# Nanobody substitutions against a DUF5655 protein

The target is a DUF5655 domain-containing protein from Nitrososphaeria.

Target sequence: MSKFGFYPEKSGISFESHLEGLEEQTRALLLNLRTFIKSLGDNVIEEPRPHRIAYAKSLNFRIFVDVQPKDDSLIISIRKGRTDPLITCIVKSPSELEVIKVQISEAYSKIK

Starting nanobody, numbered sequentially like the target: EVQLVESGGGLVQAGGSLRLSCVASGITVDGHLMAWYRQPPGNERDWVATILIEHEVYADSVKGRFTVSRDNAKNTLYLQMNSLEPEDTATYYCWDNLRNIWGQGTLVTVSS

The two are predicted to dock like this:
């Protein structure tokens, strides 16, 4: 939980700050992904960090996905559980994003 | 040295089957988004299938005939091709999303 304790949004680190400098298609992918992740449940916590955005469930504060926006791509890491492999993908297209959404949904469901 | 090596291509009559293999070396591909592409003679490279963990997505032209799978113990991706048609004639490439690595390809020729 220490990861969520001291990242105030007013220190220049916000979701919106991660939109700066992105190519138009990457910006659209990030906004689409954000909407999807937040739609998974009311208990989803979004924590913007200097280089990435972490998403966790409020009950256990376990990160199930983090997103690192780059100029032309999103680097997405997904955690389902200790015994599951870490899933890391570089997403540049909507079709790649759709495959990733399935894995994010499963990770959200498995995180206790 | 990190590489992907495809094999299993060859000449087959229409209606036949082939199984392609893609062996990864120098990296472990468990948890990687991976895909098969194909390049018909004189044409651009077309997407065939994608796999991430146990989720698979196929191009419409191959649905019901092709199956992508993986064996993590052998660090190998497979493409089972059934009910082959002359239009499936192409060089088939394996791709790893995270490292942006392509294999050198294996030629599949389907005769009528």
């Amino acid at each position: 939980m220490s990861k969520f304790g001291f990242y105030p949004e007013k220190s220049g680190i916000s979701f919106e700050s991660h939109l700066e400098g992105l190519e138009e298609q990457t910006r659209a992918l990030l906004l689409n992904l954000r909407t999807f992740i937040k739609s998974l449940g009311d208990n989803v916590i979004e924590e913007p960090r200097p280089h990435r955005i972490a998403y966790a469930k409020s009950l256990n504060f376990r990160i199930f996905v983090d997103v690192q926006p780059k100029d032309d791509s999103l680097i997405i890491s997904i955690r389902k559980g200790r015994t599951d492999p870490l899933i890391t993908c570089i997403v540049k297209s909507p079709s790649e994003l759709e495959v990733i959404k399935v894995q994010i949904s499963e990770a959200y469901s498995k995180i206790k | 040295e990190v590489q992907l090596v495809e094999s299993g291509g060859g000449l087959v009559q229409a209606g036949g089957s082939l199984r392609l293999s893609c062996v990864a070396s120098g990296i472990t591909v468990d948890g990687h988004l991976m895909a098969w592409y194909r390049q018909p003679p004189g044409n651009e490279r077309d997407w065939v299938a994608t796999i991430l963990i146990e989720h698979e997505v196929y191009a419409d032209s191959v649905k019901g005939r092709f199956t992508v799978s993986r064996d993590n113990a052998k660090n190998t991706l497979y493409l089972q091709m059934n009910s082959l048609e002359p239009e499936d004639t192409a060089t088939y490439y394996c791709w790893d999303n995270l490292r942006n690595i392509w294999g050198q390809g294996t030629l599949v020729t389907v005769s009528s």

Nothing here is measured in a lab: the structures are predictions, and every effect is judged by a model's score for the interface.

## The three binding loops

What does Leu52Val do in the nanobody's CDR2 loop? The starting design, the first baseline, has no reliable pose, so Leu52 has no assignable contacts. The variant ranks worse. Its pose is also uncertain, leaving the cost of the shorter side chain unexplained.

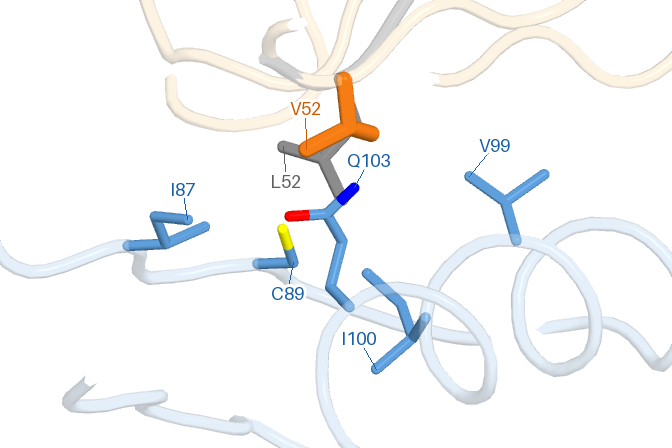
Leu52Val near target Ile87, Val99 and Gln103, with the old side chain gray, the new one orange and target residues blue. The close-ups each come from a single predicted structure, whose polar contacts are dashed; the text goes by what most predictions agree on, which may be fewer bonds.

How does Leu33Gly fare in CDR1? Leu33's partners are likewise unknown. Computed binding goes down. Glycine removes a hydrophobic side chain and loosens the backbone, but without a dependable pose neither can be blamed.

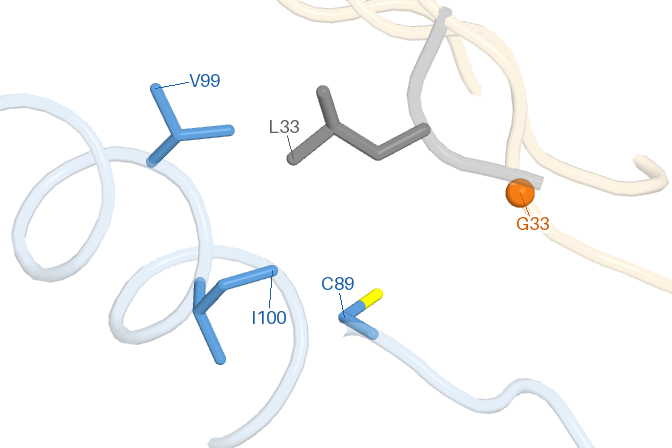
Leu33Gly with target Cys89, Val99 and Ile100.

What if Leu33Ser is paired with Asn97Leu in CDR3? Neither original residue has established contacts. The pair is inferior by the score. One site gains polarity and the other loses it, but the pose stays unresolved and their effects cannot be separated.

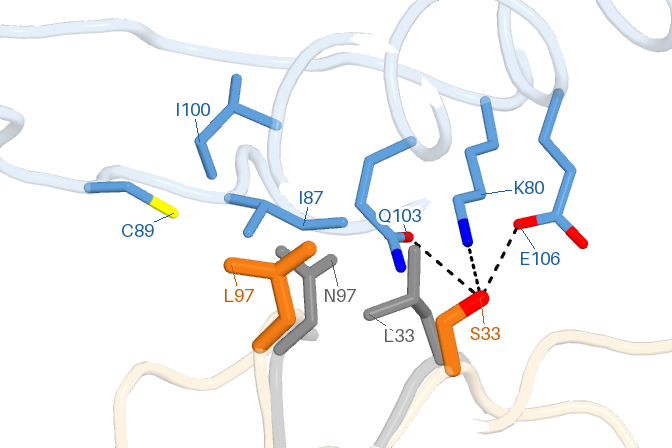
Leu33Ser and Asn97Leu near target Ile87, Cys89 and Ile100, with the old binder overlaid on the new pose.

What comes of Glu54Tyr in CDR2 with Leu98Ala in CDR3? Again, the old contacts are unknown. Together they are predicted to diminish binding. No trustworthy pose shows whether the charge-to-ring swap or the shortened leucine matters.

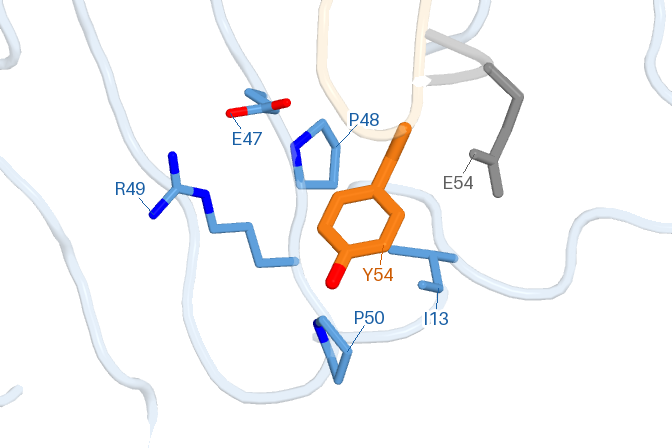
Glu54Tyr near target Glu47, Arg49 and Pro50, with the old binder overlaid on the new pose.

How do Leu33Phe and Glu54Arg compare with the baseline? Both replace residues whose partners remain undefined. This variant ranks worse. Adding a ring and reversing a charge yields no convincing pose to interpret.

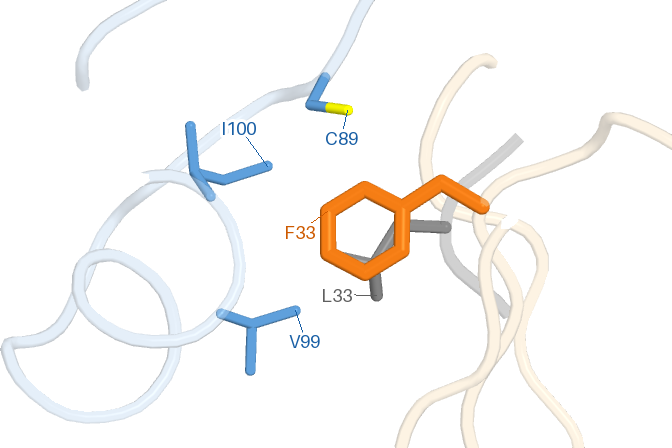
Leu33Phe with target Cys89, Val99 and Ile100.

What happens with Gly31Asn in CDR1? The glycine has neither a side chain nor known contacts. Computed binding goes up, and the variant becomes the baseline. A credible pose appears, with Asn31 hydrogen bonding to the backbone of target Leu86. That bond, perhaps helped by a less flexible loop, may fix the nanobody's position.

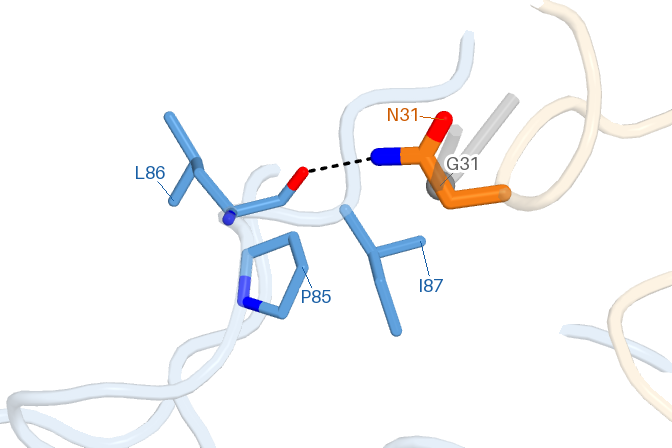
Gly31Asn with target Pro85, Leu86 and Ile87.

## The target's strand and helix

What does Leu98Thr do? Nanobody Leu98 rests against Thr88 and Ile90 on a target strand. The variant ranks far worse, and the pose becomes unreliable. Shorter, more polar threonine probably cannot cover that patch as leucine does.

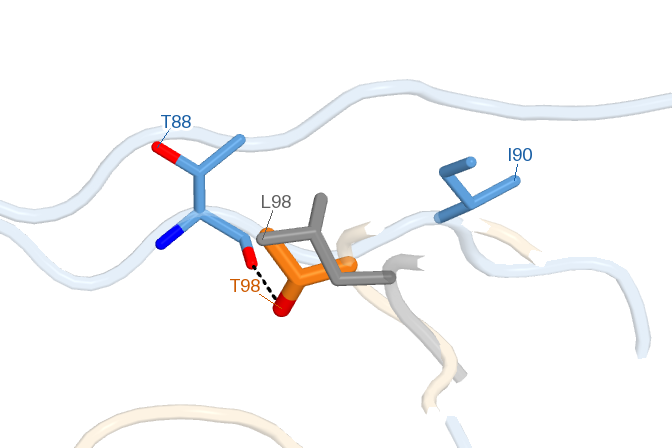
Leu98Thr with target Thr88 and Ile90.

How do Leu52Ile and Glu56Arg fare in CDR2? Leu52 nestles among the target's strand residues Ile87 and Cys89 and helix residues Val99, Ile100 and Gln103, while Glu56 only grazes Val99. The pair is predicted to diminish binding sharply. No dependable pose remains. Isoleucine's branch near the backbone may fit poorly, though the charge reversal could also be responsible.

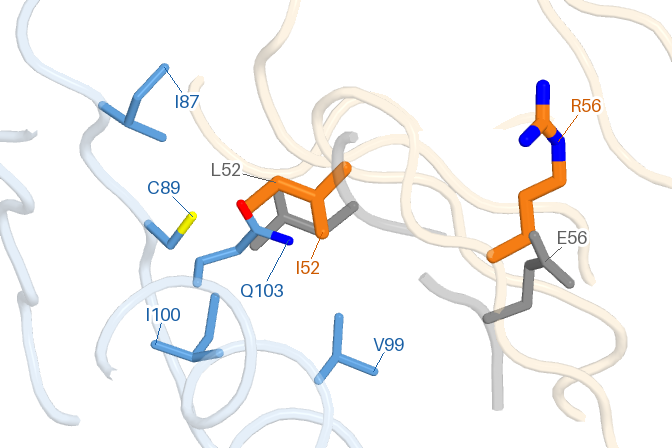
Leu52Ile and Glu56Arg with target Ile87, Cys89, Val99, Ile100 and Gln103.

What about Leu52Phe with His55Arg, also in CDR2? Leu52 bridges strand and helix, while His55 touches target Val102 and hydrogen bonds to Glu106. Computed binding goes down steeply, and the model cannot place the nanobody with confidence. Either larger side chain might crowd the interface, even though arginine could in principle pair with Glu106.

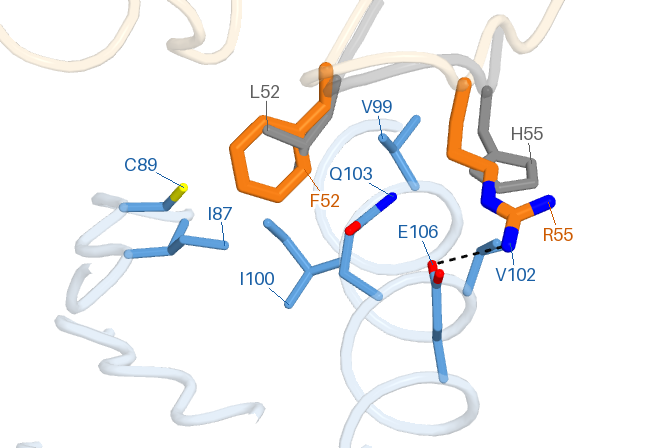
Leu52Phe and His55Arg near target Ile87, Val99, Val102 and Glu106.

How does Leu98Val compare? The leucine it replaces covers target Thr88 and Ile90. Valine is far inferior by the score, with no settled pose. Since valine is nonpolar but shaped like threonine, the two results suggest that this position needs leucine's reach or shape as well as hydrophobicity.

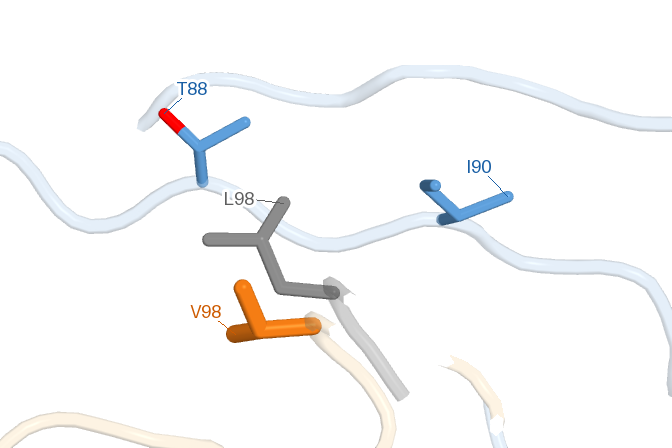
Leu98Val with target Thr88 and Ile90.

What follows from Leu52Thr alone? Leu52 occupies the mostly hydrophobic groove between strand and helix. The variant ranks much worse and loses its defined pose. Like the earlier valine, threonine is short and branches near the backbone, so it likely leaves the groove underfilled.

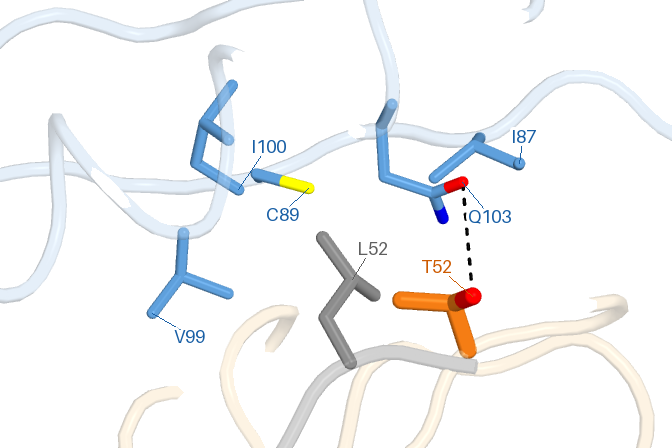
Leu52Thr with target Ile87, Cys89, Val99, Ile100 and Gln103.

## CDR1, CDR2 and the helix face

What do Leu33Met and His55Thr do together? Leu33 contacts target Cys89, Glu96, Val99 and Ile100, and His55 meets Val102 and Glu106. They are predicted to boost binding, and both enter the baseline. Met33 keeps leucine's partners, while Thr55 touches Val99 and Val102 and hydrogen bonds to Gln103 instead of Glu106. Flexible methionine may settle more comfortably, or compact threonine may suit the helix; neither can claim the credit alone.

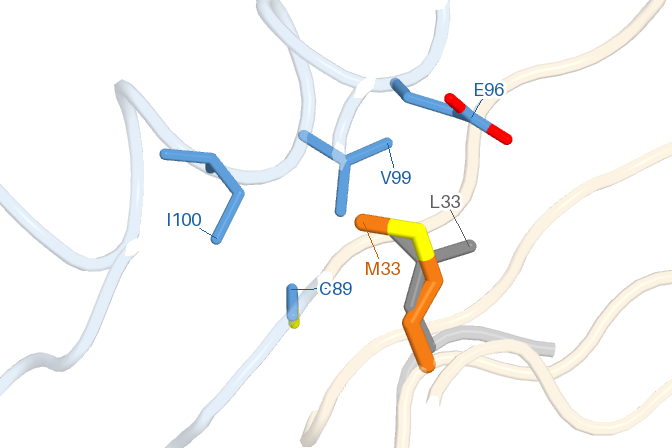
Leu33Met with target Cys89, Glu96, Val99 and Ile100.

How does Leu52Phe fare alongside Ile53Val in CDR2? Leu52 sits in its groove, and Ile53 lies against target Ile87 and Gln103. The combination is far inferior by the score. Phe52 retains all of leucine's partners, but Val53 loses Ile87. That loss or a strained fit of the ring could be responsible, since touching the same residues need not mean fitting equally well.

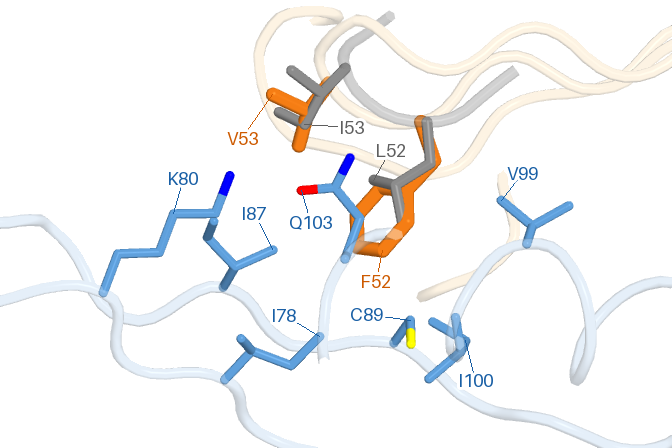
Leu52Phe and Ile53Val near target Ile87, Cys89, Val99 and Gln103.

What is the effect of Thr55Ser with Leu98Met? Thr55 meets target Val99, Val102 and Gln103, and Leu98 now touches only Thr88. Computed binding goes down. Yet Ser55 keeps threonine's contacts and hydrogen bond, Met98 reaches both Thr88 and Ile90, and nanobody Val57 picks up target Ser95. The contacts do not explain the decline.

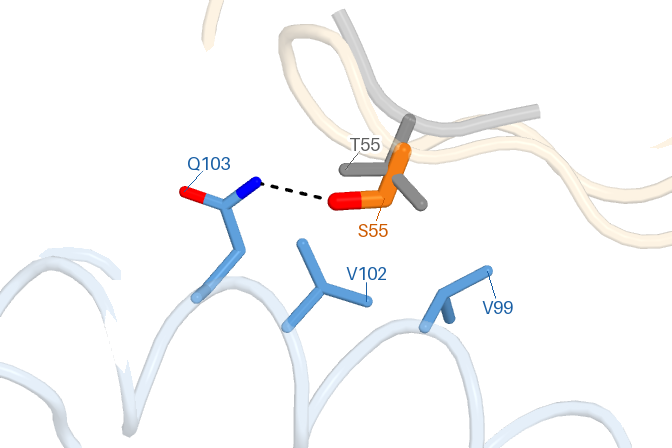
Thr55Ser with target Val99, Val102 and Gln103.

What happens when Val29Ile in CDR1 accompanies Ile53Tyr? Val29 has no consistent target contact, while Ile53 touches Ile87 and Gln103. The variant ranks better and becomes the baseline. Ile29 also lacks a steady partner, and Tyr53 keeps isoleucine's. Meanwhile, Leu52 loses target Cys89 and Thr55 loses its hydrogen bond to Gln103. The broad ring may cover its partners more fully, but an indirect effect of Ile29 is also possible.

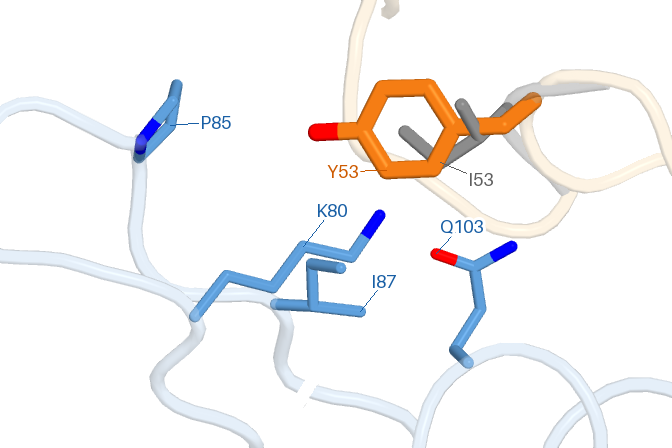
Ile53Tyr with target Lys80, Pro85, Ile87 and Gln103.

How do Met33Tyr and Thr55Val fare? Met33 lies against target Cys89, Glu96, Val99 and Ile100, and Thr55 against Val99 and Val102. The pair is predicted to diminish binding greatly, and no reliable pose survives. Tyrosine may be too bulky, consistent with the earlier Phe33 variant, although removing threonine's hydroxyl could contribute.

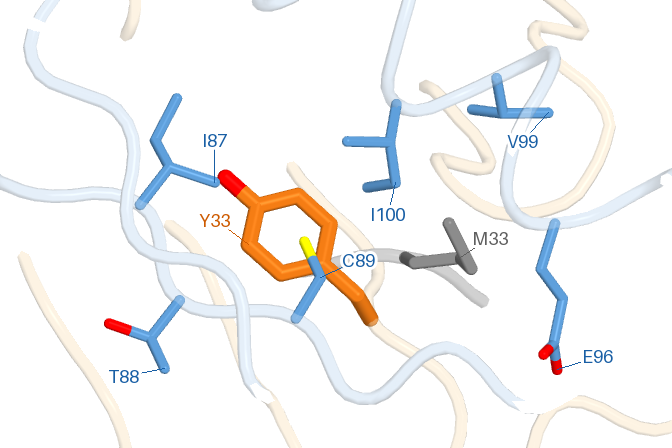
Met33Tyr near target Cys89, Glu96, Val99 and Ile100.

## What this target favors

The best design carries Val29Ile, Gly31Asn, Leu33Met, Ile53Tyr and His55Thr. It ranks far better than the start and has a confidently predicted interface.

Its sequence: EVQLVESGGGLVQAGGSLRLSCVASGITIDNHMMAWYRQPPGNERDWVATILYETEVYADSVKGRFTVSRDNAKNTLYLQMNSLEPEDTATYYCWDNLRNIWGQGTLVTVSS

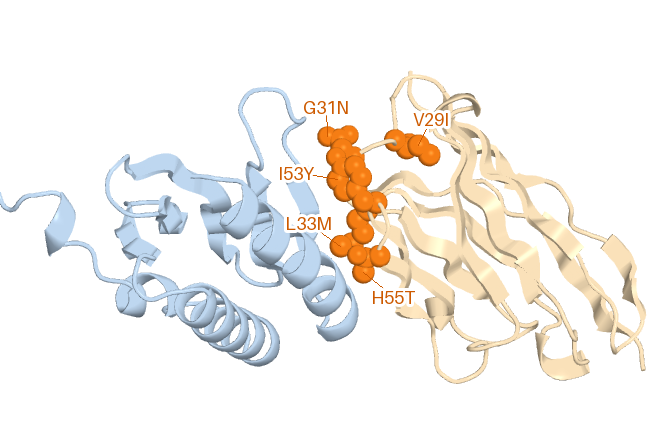
The final complex, with the target pale blue, the nanobody pale orange and side chains that differ from the start as orange spheres.

The predictions favor medium-sized hydrophobic side chains between the target's strand and helix. Nanobody Met33 covers Cys89, Glu96, Val99 and Ile100, while Leu52 meets Ile87, Val99 and Gln103. Beside them, Tyr53 lies on Ile87 and Gln103, and compact Thr55 on Val99 and Val102. Thr50 and Val57 also touch target Val99, and framework Trp47 reaches Ser95.

Around this core, the models favor polar side chains that bond to the target's backbone: Asn31 to Leu86 and Asn97 to Ile90. Gly31Asn is the only substitution that improves the ranking when tried alone. Leucine is preferred at nanobody position 98, against target Thr88.

The clearest predicted liabilities are valine or threonine at positions 52 and 98, and glycine at 33. Aromatic rings at 33 or 52 also look unfavorable, though they appear only in paired substitutions. Nanobody Glu54 remains close to the like-charged target Glu106, but its replacements were tried only in pairs and before a reliable pose emerged, so the value of removing that charge is unresolved.